The starting design is an antibody Fv that sits across a loop and the neighbouring helices and strands of its target, a DNA-binding MarR family transcriptional regulator from Martelella.

Target: MRKTPIKAQPDDNLMELAESLRRAVGGFVRKTRAEAGTPSSARNETLALLEYCGPMTTTDLARHRGVKHQSMRLVIAELEKEALVTRSPSPGDGRSQLNMISATGCKILEQSRSARSAWIAGALACQLNHREQQVLSEAAALLERLTQS

Starting design: VH: DVQLQESGPSLVKPSQTLSLTCSVTGDSIRLGQWSWIRKFPGNRLEYMGFVLYGEDAYYNPSLKSRISITRDTSKNQYYLDLNSVTTEDTATYYCANINRPYWGQGTLVTVSA VL: DIVLTQSPATLSVTPGNSVSLSCRASQSIEELLHWYQQKSHESPRLLIKYAVILASGIPSRFSGSGSGTDFTLSINSVETEDFGMYFCQQAKDLPYTFGGGTKLEIK

Structure prediction before any mutation:
């Protein structure tokens, strides 16, 4: 009892690990984006959502991103002007259109991913020894397992 | 892991409605492109349509008003109804989310008297 | 609708040799082409996305090239598990469309 939590609670060591992991992963993601010159933006979030979910109306994009429809419409207009998004008529009533990621939009997403990976590889090579790199490789495999279950 | 499973009749008579269910486990159908795709004898694939985020769906114009794709998020299932079938609708029907991608195993539906 | 034409319809090859499969689009689809493998009694399996990007878990002997209207799937040193059907799929316009397929079989 005195060292074992009652019932469905995670033990204190697991809660400490969970908090540490949440902070470390979040900080790492922010650092990587800043150093690689690929910060999160309404534009890149919208492109990523269209790539992941396929064609979406502006209303559905706004609802998913938690923004006002007018804000989402402006982002879409900018993306369309840059040829990063194309539009197709919705088959329902013709009032709304489906937004689709373009080939150029896909390339921009891939370039951002590659830039982040290149920065990470440089940081690992410069800041960690081979043993630490191996530990991190094992940790990445564990994190991937957790996100896939 | 994510699994998609088709269920429904394997034999349907001409002029009837073909009704199929896709049961999804391991992911929510609330977001994403949850679609139906069919493969005819002779290996021709046809993208039939997908549910939209609301209650609407996109339908391939080739199916005109014969098709309906709906969903029930509380059961995490989505559905295909294809009206007025003919022998030309004989095919293996897949539920799929091709953006992930996820595919069901497919179910053969034969339209025959 | 955008028509995708695959050739050849059938390719017979001895394991260890390399092959190339062709997909031609009726209009430019830029790089918005995907390649699938489908073995008998299995679901389609994504091999290549956006014409050139290897999908997760796919062996490096698979590669894709092309842009616009002409696309190629290459398999370097074919292995016995590679035999089956191969389809291209365009993601430029709705409705999405598929090619008629190329059957890769043992010689």
């Amino acid at each position: 009892m005195r060292k074992t939590p009652i019932k469905a609670q995670p033990d204190d060591n697991l809660m400490e690990l969970a908090e540490s992991l949440r902070r470390a992963v979040g900080g790492f993601v922010r650092k990587t984006r800043a150093e690689a010159g690929t910060p999160s933006s309404a534009r890149n979030e919208t492109l990523a959502l269209l790539e992941y979910c396929g064609p979406m109306t502006t209303t559905d994009l706004a609802r998913h991103r938690g923004v006002k429809h007018q804000s989402m419409r402006l982002v879409i207009a900018e993306l369309e002007k840059e040829a990063l998004v194309t539009r197709s008529p919705s088959p329902g009533d013709g009032r709304s259109q489906l937004n689709m990621i373009s080939a150029t939009g896909c390339k921009i997403l891939e370039q951002s991913r590659s830039a982040r990976s290149a920065w990470i590889a440089g940081a690992l090579a410069c800041q960690l020894n081979h043993r630490e790199q191996q530990v991190l490789s094992e940790a990445a495999a564990l994190l991937e397992r957790l996100t896939q279950s | 892991d994510v699994q998609l499973q088709e269920s429904g009749p394997s034999l349907v008579k001409p002029s009837q409605t073909l009704s199929l269910t896709c049961s999804v486990t391991g992911d929510s159908i609330r977001l994403g492109q949850w679609s139906w795709i069919r493969k005819f004898p002779g290996n021709r694939l046809e993208y039939m349509g997908f549910v939209l985020y609301g209650e609407d769906a996109y339908y391939n114009p080739s199916l005109k008003s014969r098709i309906s794709i709906t969903r029930d998020t509380s059961k995490n299932q989505y559905y295909l109804d294809l009206n007025s079938v003919t022998t030309e609708d004989t095919a293996t029907y897949y539920c799929a989310n091709i953006n992930r991608p996820y595919w069901g195993q497919g179910t053969l539906v034969t339209v025959s008297a | 609708d955008i028509v995708l034409t695959q050739s050849p319809a059938t390719l017979s090859v001895t394991p260890g040799n390399s092959v190339s499969l062709s997909c031609r689009a009726s209009q430019s689809i830029e790089e918005l082409l995907h390649w699938y493998q489908q073995k008998s009694h299995e679901s389609p399996r994504l091999l290549i996305k956006y014409a050139v990007i290897l999908a997760s878990g796919i062996p490096s002997r698979f590669s894709g090239s092309g842009s616009g209207t002409d696309f190629t799937l290459s398999i370097n040193s074919v292995e016995t598990e590679d035999f089956g059907m191969y389809f291209c799929q365009q993601a430029k316009d709705l409705p999405y469309t598929f090619g008629g397929g190329t059957k890769l079989e043992i010689k």

Numbering runs sequentially along each chain, not by an antibody scheme. All structures here are computed, and the changes in binding are estimates drawn from them that no experiment has checked.

VH grips the target's E51–P55 stretch, where a helix runs into a loop. VH Q33 pairs backbone to backbone with target C53, VH N99 and R100 hydrogen-bond to the main chain of target E51 and Y52 respectively, and VH F50 rests on target P55. Alongside, VH L31 meets target C53 and H64, and VH Y53 lies against target D60 and R63. VL L94 and Y96 cover target M100, while VL CDR1 and CDR2 follow the target's A103–E110 helix, with VL E31 salt-bridged to target K107. Each mutant is compared with the parent, meaning the best design so far.

With VL L32Y/Y96K, the binder is predicted to hold the target less tightly. In the parent, VL L32 touches target A103 and VL Y96 touches target M100. The mutant cannot be placed reliably, but extra bulk against an alanine or a charge against a methionine could each be costly.

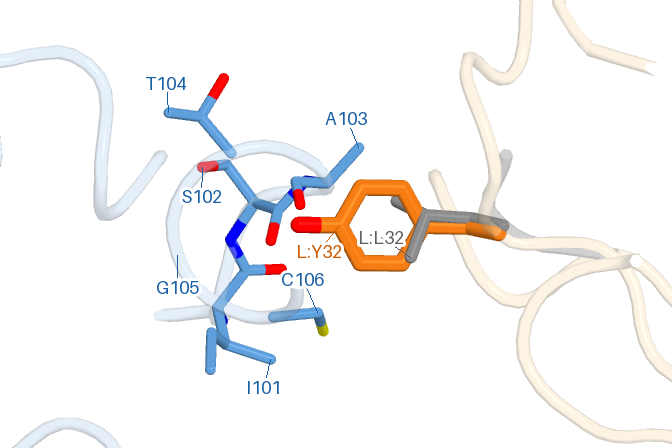
VL L32Y overlaid on the parent's pose near target A103 and C106, with the old side chain gray, the new one orange and target residues blue. Here and below, any dashes link polar atoms that lie close in one sampled model; the text follows the consensus of the predictions, so the two can differ.

The VH Y53R plus VL Y96M mutant seems, as modelled, to bind far less strongly than the parent. Two contacting rings are removed, and no dependable pose shows what replaces them. An arginine at VH 53 might pair with target D60, but it would also face the positive charge of target R63.

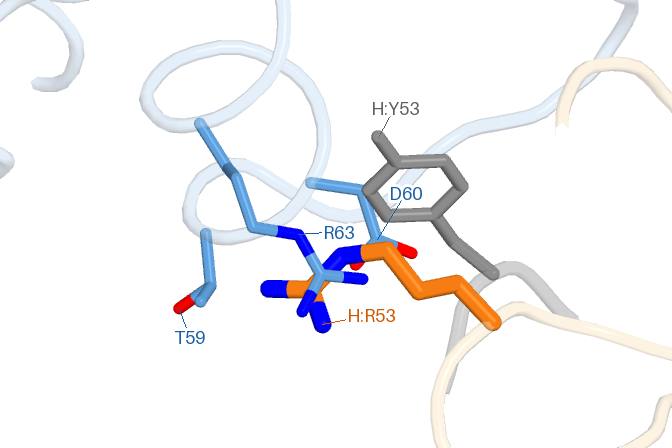
VH Y53R overlaid on the parent's pose beside target T59, D60 and R63.

Against the parent, VH F50R/G54P with VL Y96H is expected to be much the weaker binder. Its geometry is uncertain. More polar side chains replace the rings on target P55 and M100, and proline may distort VH CDR2 where the glycine grazed target R63.

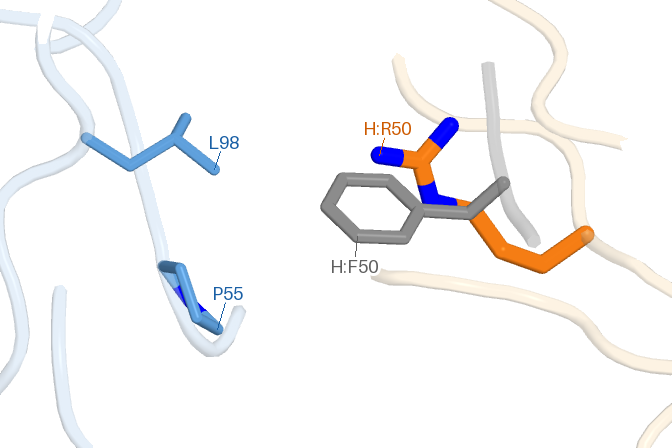
VH F50R with target P55 and L98.

The computed affinity of VH L31I/N99A with VL E31M falls sharply. These mutations remove the asparagine that bonds to target E51 and the acid that pairs with target K107, and reshape the side chain on target C53 and H64. Without a trustworthy pose or single mutants, the blame cannot be divided.

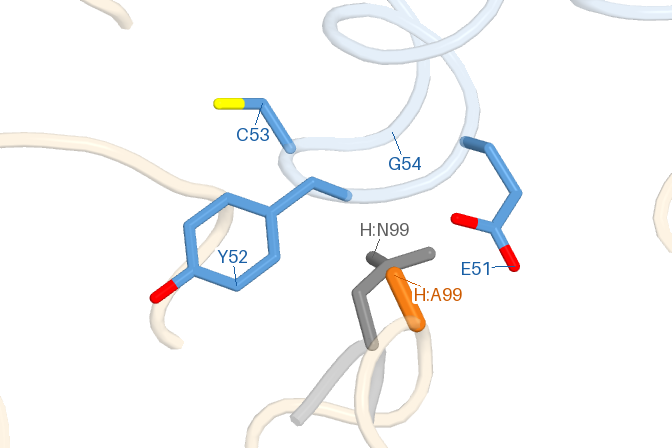
VH N99A beside target E51, Y52, C53 and G54.

With VH L52I/N99G in place, predicted binding is far weaker than the parent's. VH L52 only brushes target S90 and L98, so it has little direct contact to lose. Glycine at VH 99 gives up the amide facing target E51 and may loosen CDR3, though the model is too uncertain to show this.

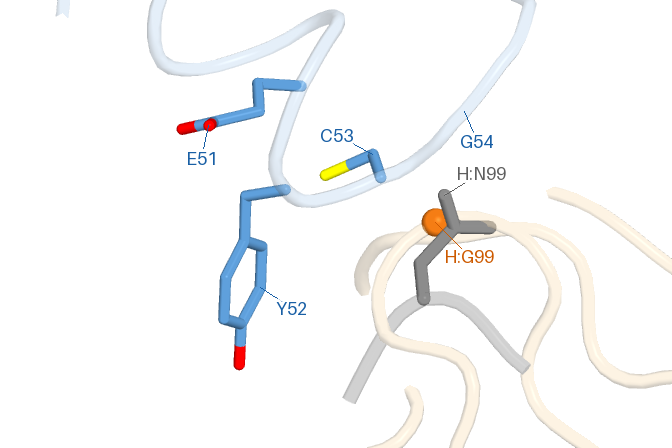
VH N99G beside target E51 through G54.

With VH G54E and VL E31M/I53Y, the binder is modelled as binding much less tightly, and it finds no convincing pose. Methionine cannot keep the salt bridge to target K107. The new glutamate near target R63 and the larger ring where VL I53 met target E110 could also crowd the interface.

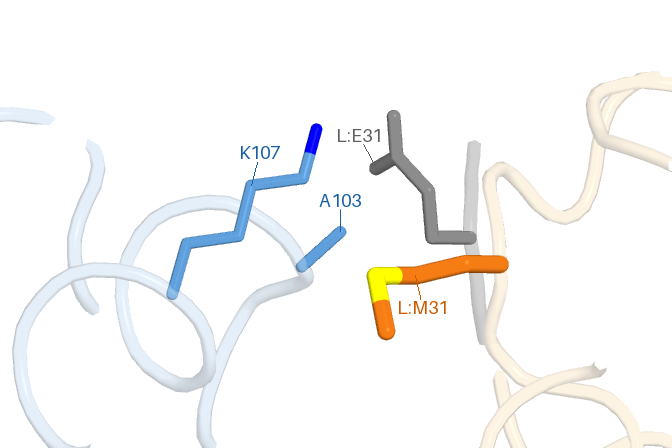
VL E31M with target A103 and K107.

The prediction for VH R30T/Y53D with VL Y96F is stronger binding, and this mutant becomes the parent. VH D53 keeps the tyrosine's contacts and adds a salt bridge to target R63, apparently tolerating the nearby target D60. VL F96 reaches target P55 as well as M100, a nonpolar patch that should suit a ring without a hydroxyl. VH T30 just skims target R63 and H64, where the arginine had no lasting contact. Together the changes seem to outweigh the loss of the bond from VH R100 to the target Y52 backbone.

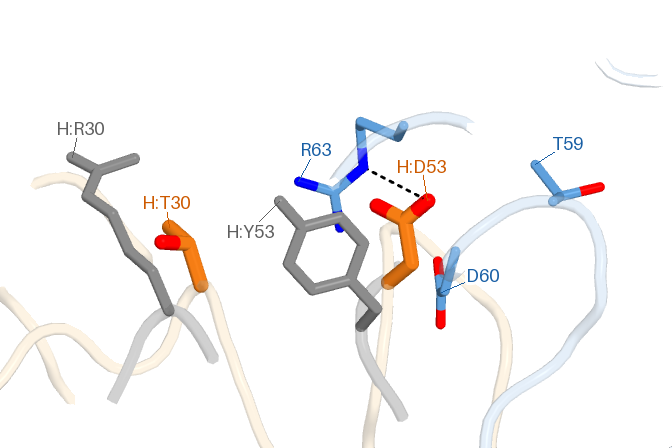
VH R30T/Y53D with target T59, D60 and R63.

Versus this parent, VH Y59F with VL L94W is predicted to be much the weaker binder. VL L94 sat on target P55 and M100, whereas the tryptophan lies on target P91 and the whole pose shifts. VH F59 loses a faint touch on target P91, and VH F50, VH D53 and VL E30 come off target P55, D60 and A103 respectively. New hydrogen bonds to target Y52 and S90 do not compensate. The indole is plausibly too large for the leucine's place.

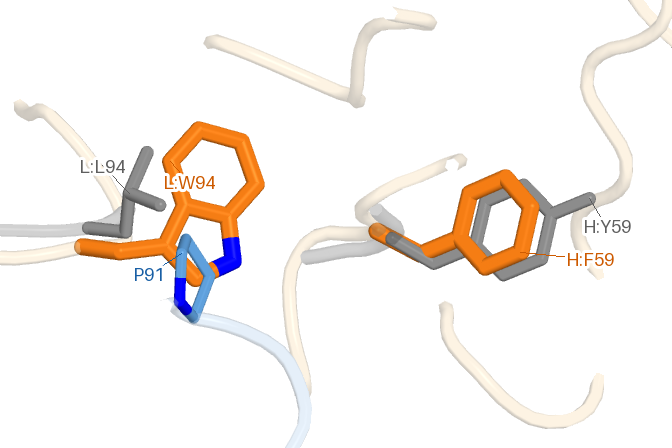
VL L94W and VH Y59F near target P91, with the parent overlaid on the mutant's pose.

Modelled affinity drops steeply for VL Y50K/L94F, which has no reliable placement. Lysine replaces the ring lying on target C106, and VL 94 again gains bulk over target P55 and M100. Either could be responsible.

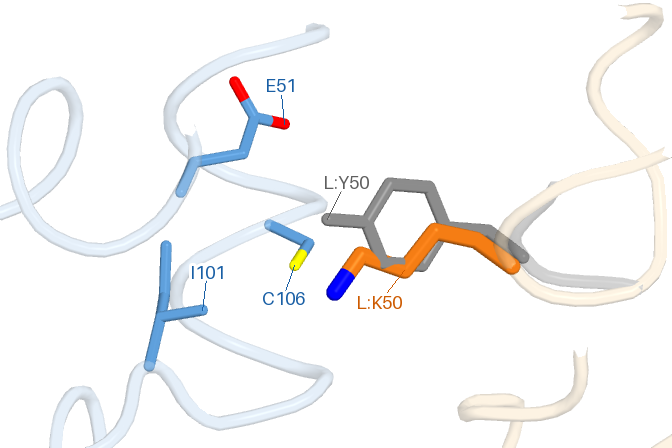
VL Y50K overlaid on the parent's pose near target E51, I101 and C106.

With VH F50Y/Y59D and VL L94T in place, binding is expected to be far weaker than the parent's. The new contacts cannot be read with confidence. Both VH 50 and VL 94 bring a hydroxyl to positions that lay on target P55, which may spoil a nonpolar contact, and VH 59 gains a charge near target P91.

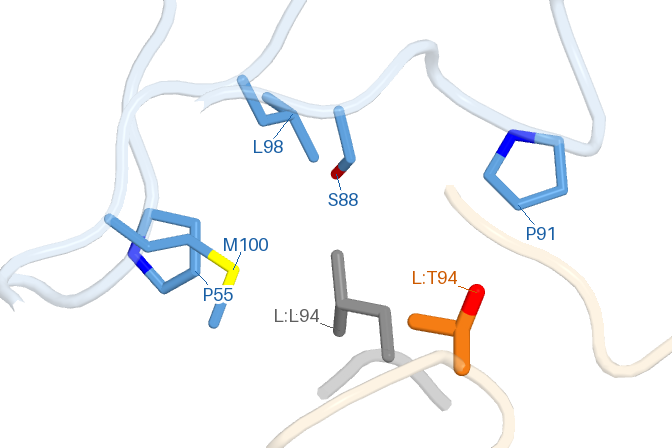
VL L94T with target P55, S88, P91, L98 and M100.

With VH Q33N/N99A and VL V52D, the binder is predicted to bind more tightly, and all three mutations are kept. The shorter VH N33 retains the backbone pairing with target C53, and now lies against target P55 and hydrogen-bonds to its main chain. VH R100 regains the target Y52 backbone, although VH F50 leaves target P55. In the parent, VH N99 was by now simply resting on target C53, which alanine also does. N99A is thus acceptable here despite its earlier appearance in a poor combination. VL 52 makes no persistent contact before or after.

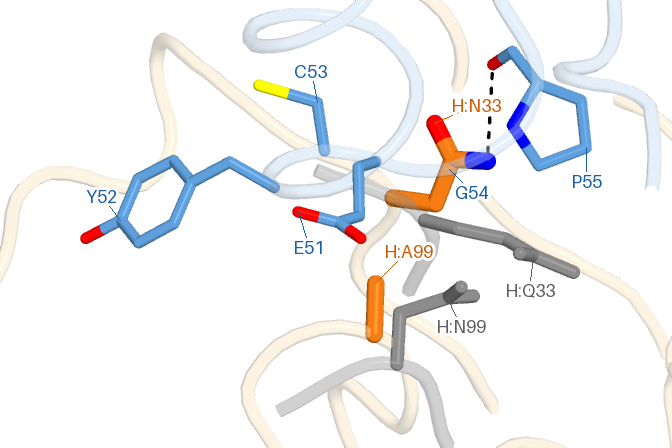
VH Q33N/N99A along target E51 through P55.

VL L32A/D93E appears in the models to bind more strongly than the parent, and takes its place. The mutated residues do little directly: VL A32 retreats to a glancing contact with target A103, and VL 93 still only grazes target M100. Nearby, however, VL Y50 settles on target A103 and hydrogen-bonds through its backbone to target K107, which also gains a salt bridge from VL D52. Trimming the leucine may let VL CDR2 approach the helix, though neither mutation is tested alone.

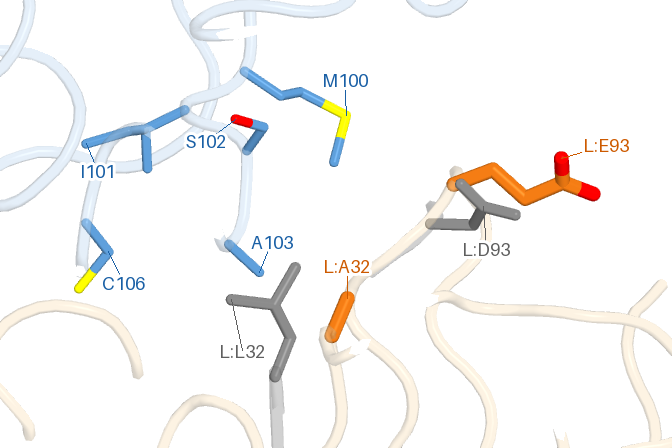
VL L32A/D93E with target M100, A103 and C106.

Compared with that parent, VH G54S/I98L with VL I53M is predicted to be about as good a binder, so the parent stays. VL M53 adds target C106 to the isoleucine's contacts with target K107 and E110, but VL L94 slips off target M100. VH S54 just reaches target D60, and VH 98 remains out of contact. The small gains and losses may cancel.

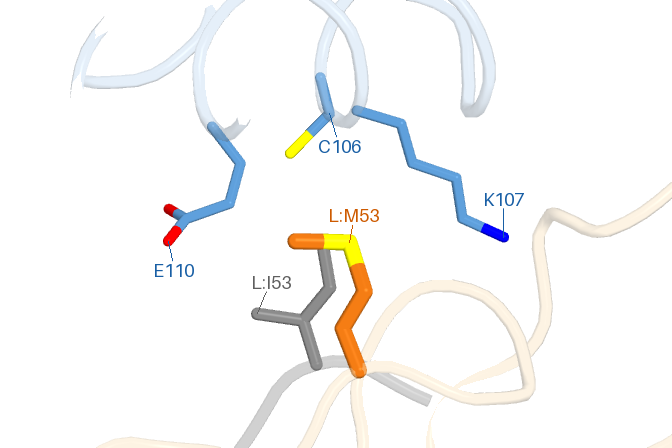
VL I53M against target C106, K107 and E110.

The predicted affinity of VH N33F/R100M with VL E31W decreases greatly. VH F33 covers target C53 through P55 but makes neither of the asparagine's hydrogen bonds, and VH M100 touches target Y52 without bonding to its backbone. VL W31 trades the salt bridge with target K107 for contact with target A103, and VL Y50 loses its bond to that lysine too. Nonpolar contact seems a poor substitute for this set of polar links.

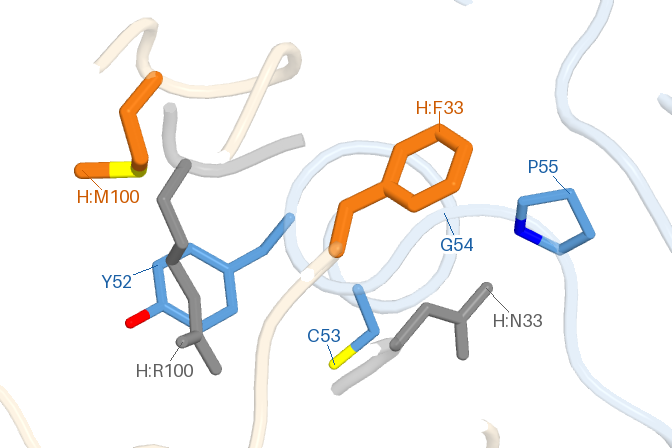
VH N33F/R100M along target Y52 through P55.

With VH N33T and VL L54R/A91S in place, computed binding is about the same as for the parent, which is retained. VH T33 keeps the backbone pairing and the contacts with target G54 and P55, while its other hydrogen bond moves from the main chain of target P55 to that of target C53. A second small polar residue therefore seems to fit. VL 54 stays clear of the target and VL 91 remains marginal, while VH L31 leaves target Y52 and VL L94 leaves target P55.

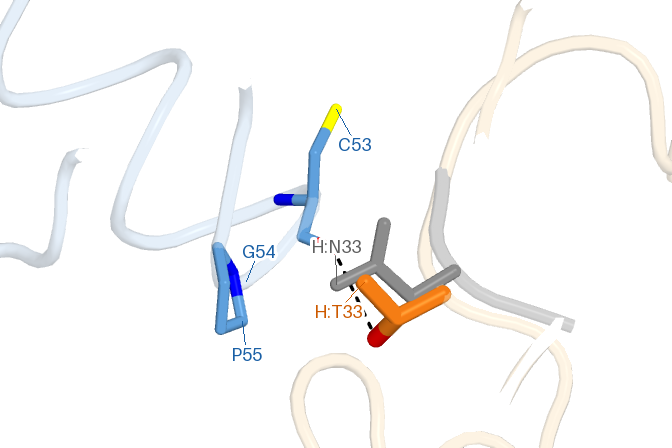
VH N33T with target C53, G54 and P55.

With VH D53E and VL I53M, the binder is expected to bind about as tightly, and neither mutation is kept. Glutamate preserves the salt bridge to target R63 and the hydrogen bond that the parent's aspartate now makes to target H64. It also leans on that histidine, but remains close to target D60. VL M53 again reaches target C106, while VH N33 and Y58 lose touch with target G54 and P91 respectively.

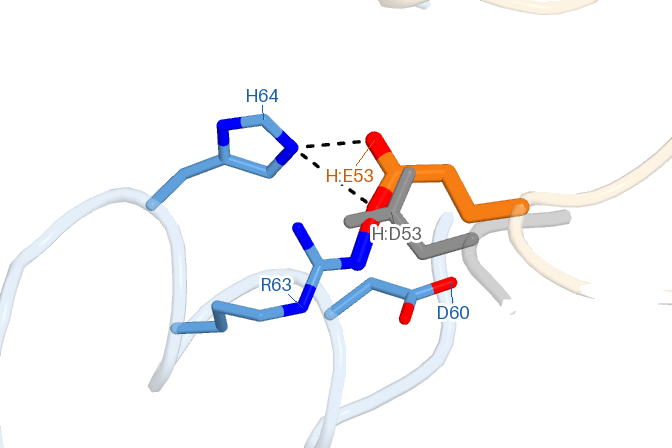
VH D53E with target D60, R63 and H64.

VH D53E/P101V seems, as modelled, to bind about as strongly as the parent, which again stands. The glutamate repeats its contacts with target D60, R63 and H64, VH 101 has no stable contact as either residue, and VH L31 comes off target Y52. The length of the acid at VH 53 appears to matter little.

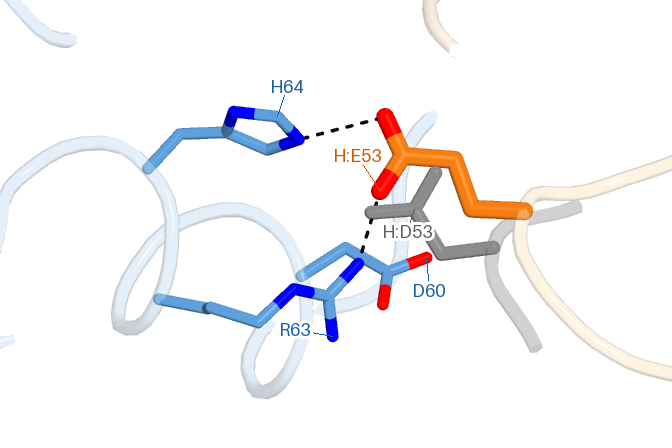
VH D53E beside target D60, R63 and H64.

The best design overall carries VH R30T/Q33N/Y53D/N99A and VL L32A/V52D/D93E/Y96F. It is predicted to bind far better than the start, with moderate confidence in the modelled interface.

Final design: VH: DVQLQESGPSLVKPSQTLSLTCSVTGDSITLGNWSWIRKFPGNRLEYMGFVLDGEDAYYNPSLKSRISITRDTSKNQYYLDLNSVTTEDTATYYCANIARPYWGQGTLVTVSA VL: DIVLTQSPATLSVTPGNSVSLSCRASQSIEEALHWYQQKSHESPRLLIKYADILASGIPSRFSGSGSGTDFTLSINSVETEDFGMYFCQQAKELPFTFGGGTKLEIK

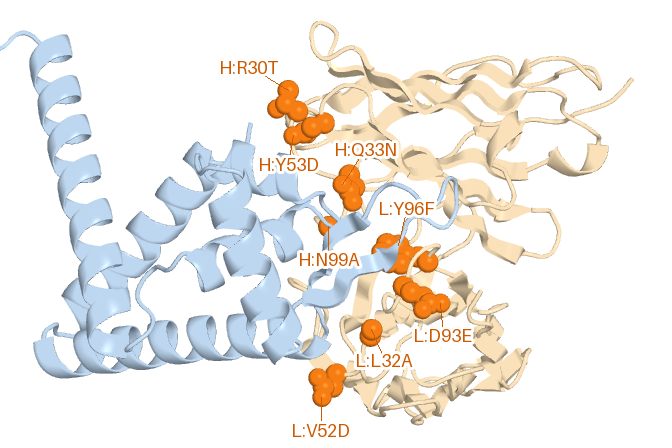
The whole final complex, with the target pale blue, the binder pale orange and side chains that differ from the start as orange spheres.

Against this target, the predictions favor hydrogen bonds to the main chain of its Y52–P55 stretch, made by a small polar residue at VH 33 (asparagine or threonine) and arginine at VH 100. VH L31 packs alongside, and alanine suffices at VH 99. They also favor acids facing the basic residues on either flank: aspartate or glutamate at VH 53 for target R63, and VL E31 and D52 for target K107. Along that lysine's helix, the preferred arrangement has tyrosine at VL 50, isoleucine or methionine at VL 53, and a small residue at VL 32. The target's nonpolar surface is best covered by VL L94 and F96 over target P55 and M100, with VH F50, L52 and Y58 around target L98.

The predictions disfavor exchanging the polar anchors for hydrophobic side chains, putting aromatics or threonine at VL 94, and placing basic residues at VH 50, VH 53, VL 50 or VL 96. Every mutation comes in combination with others, so each of these preferences remains an inference.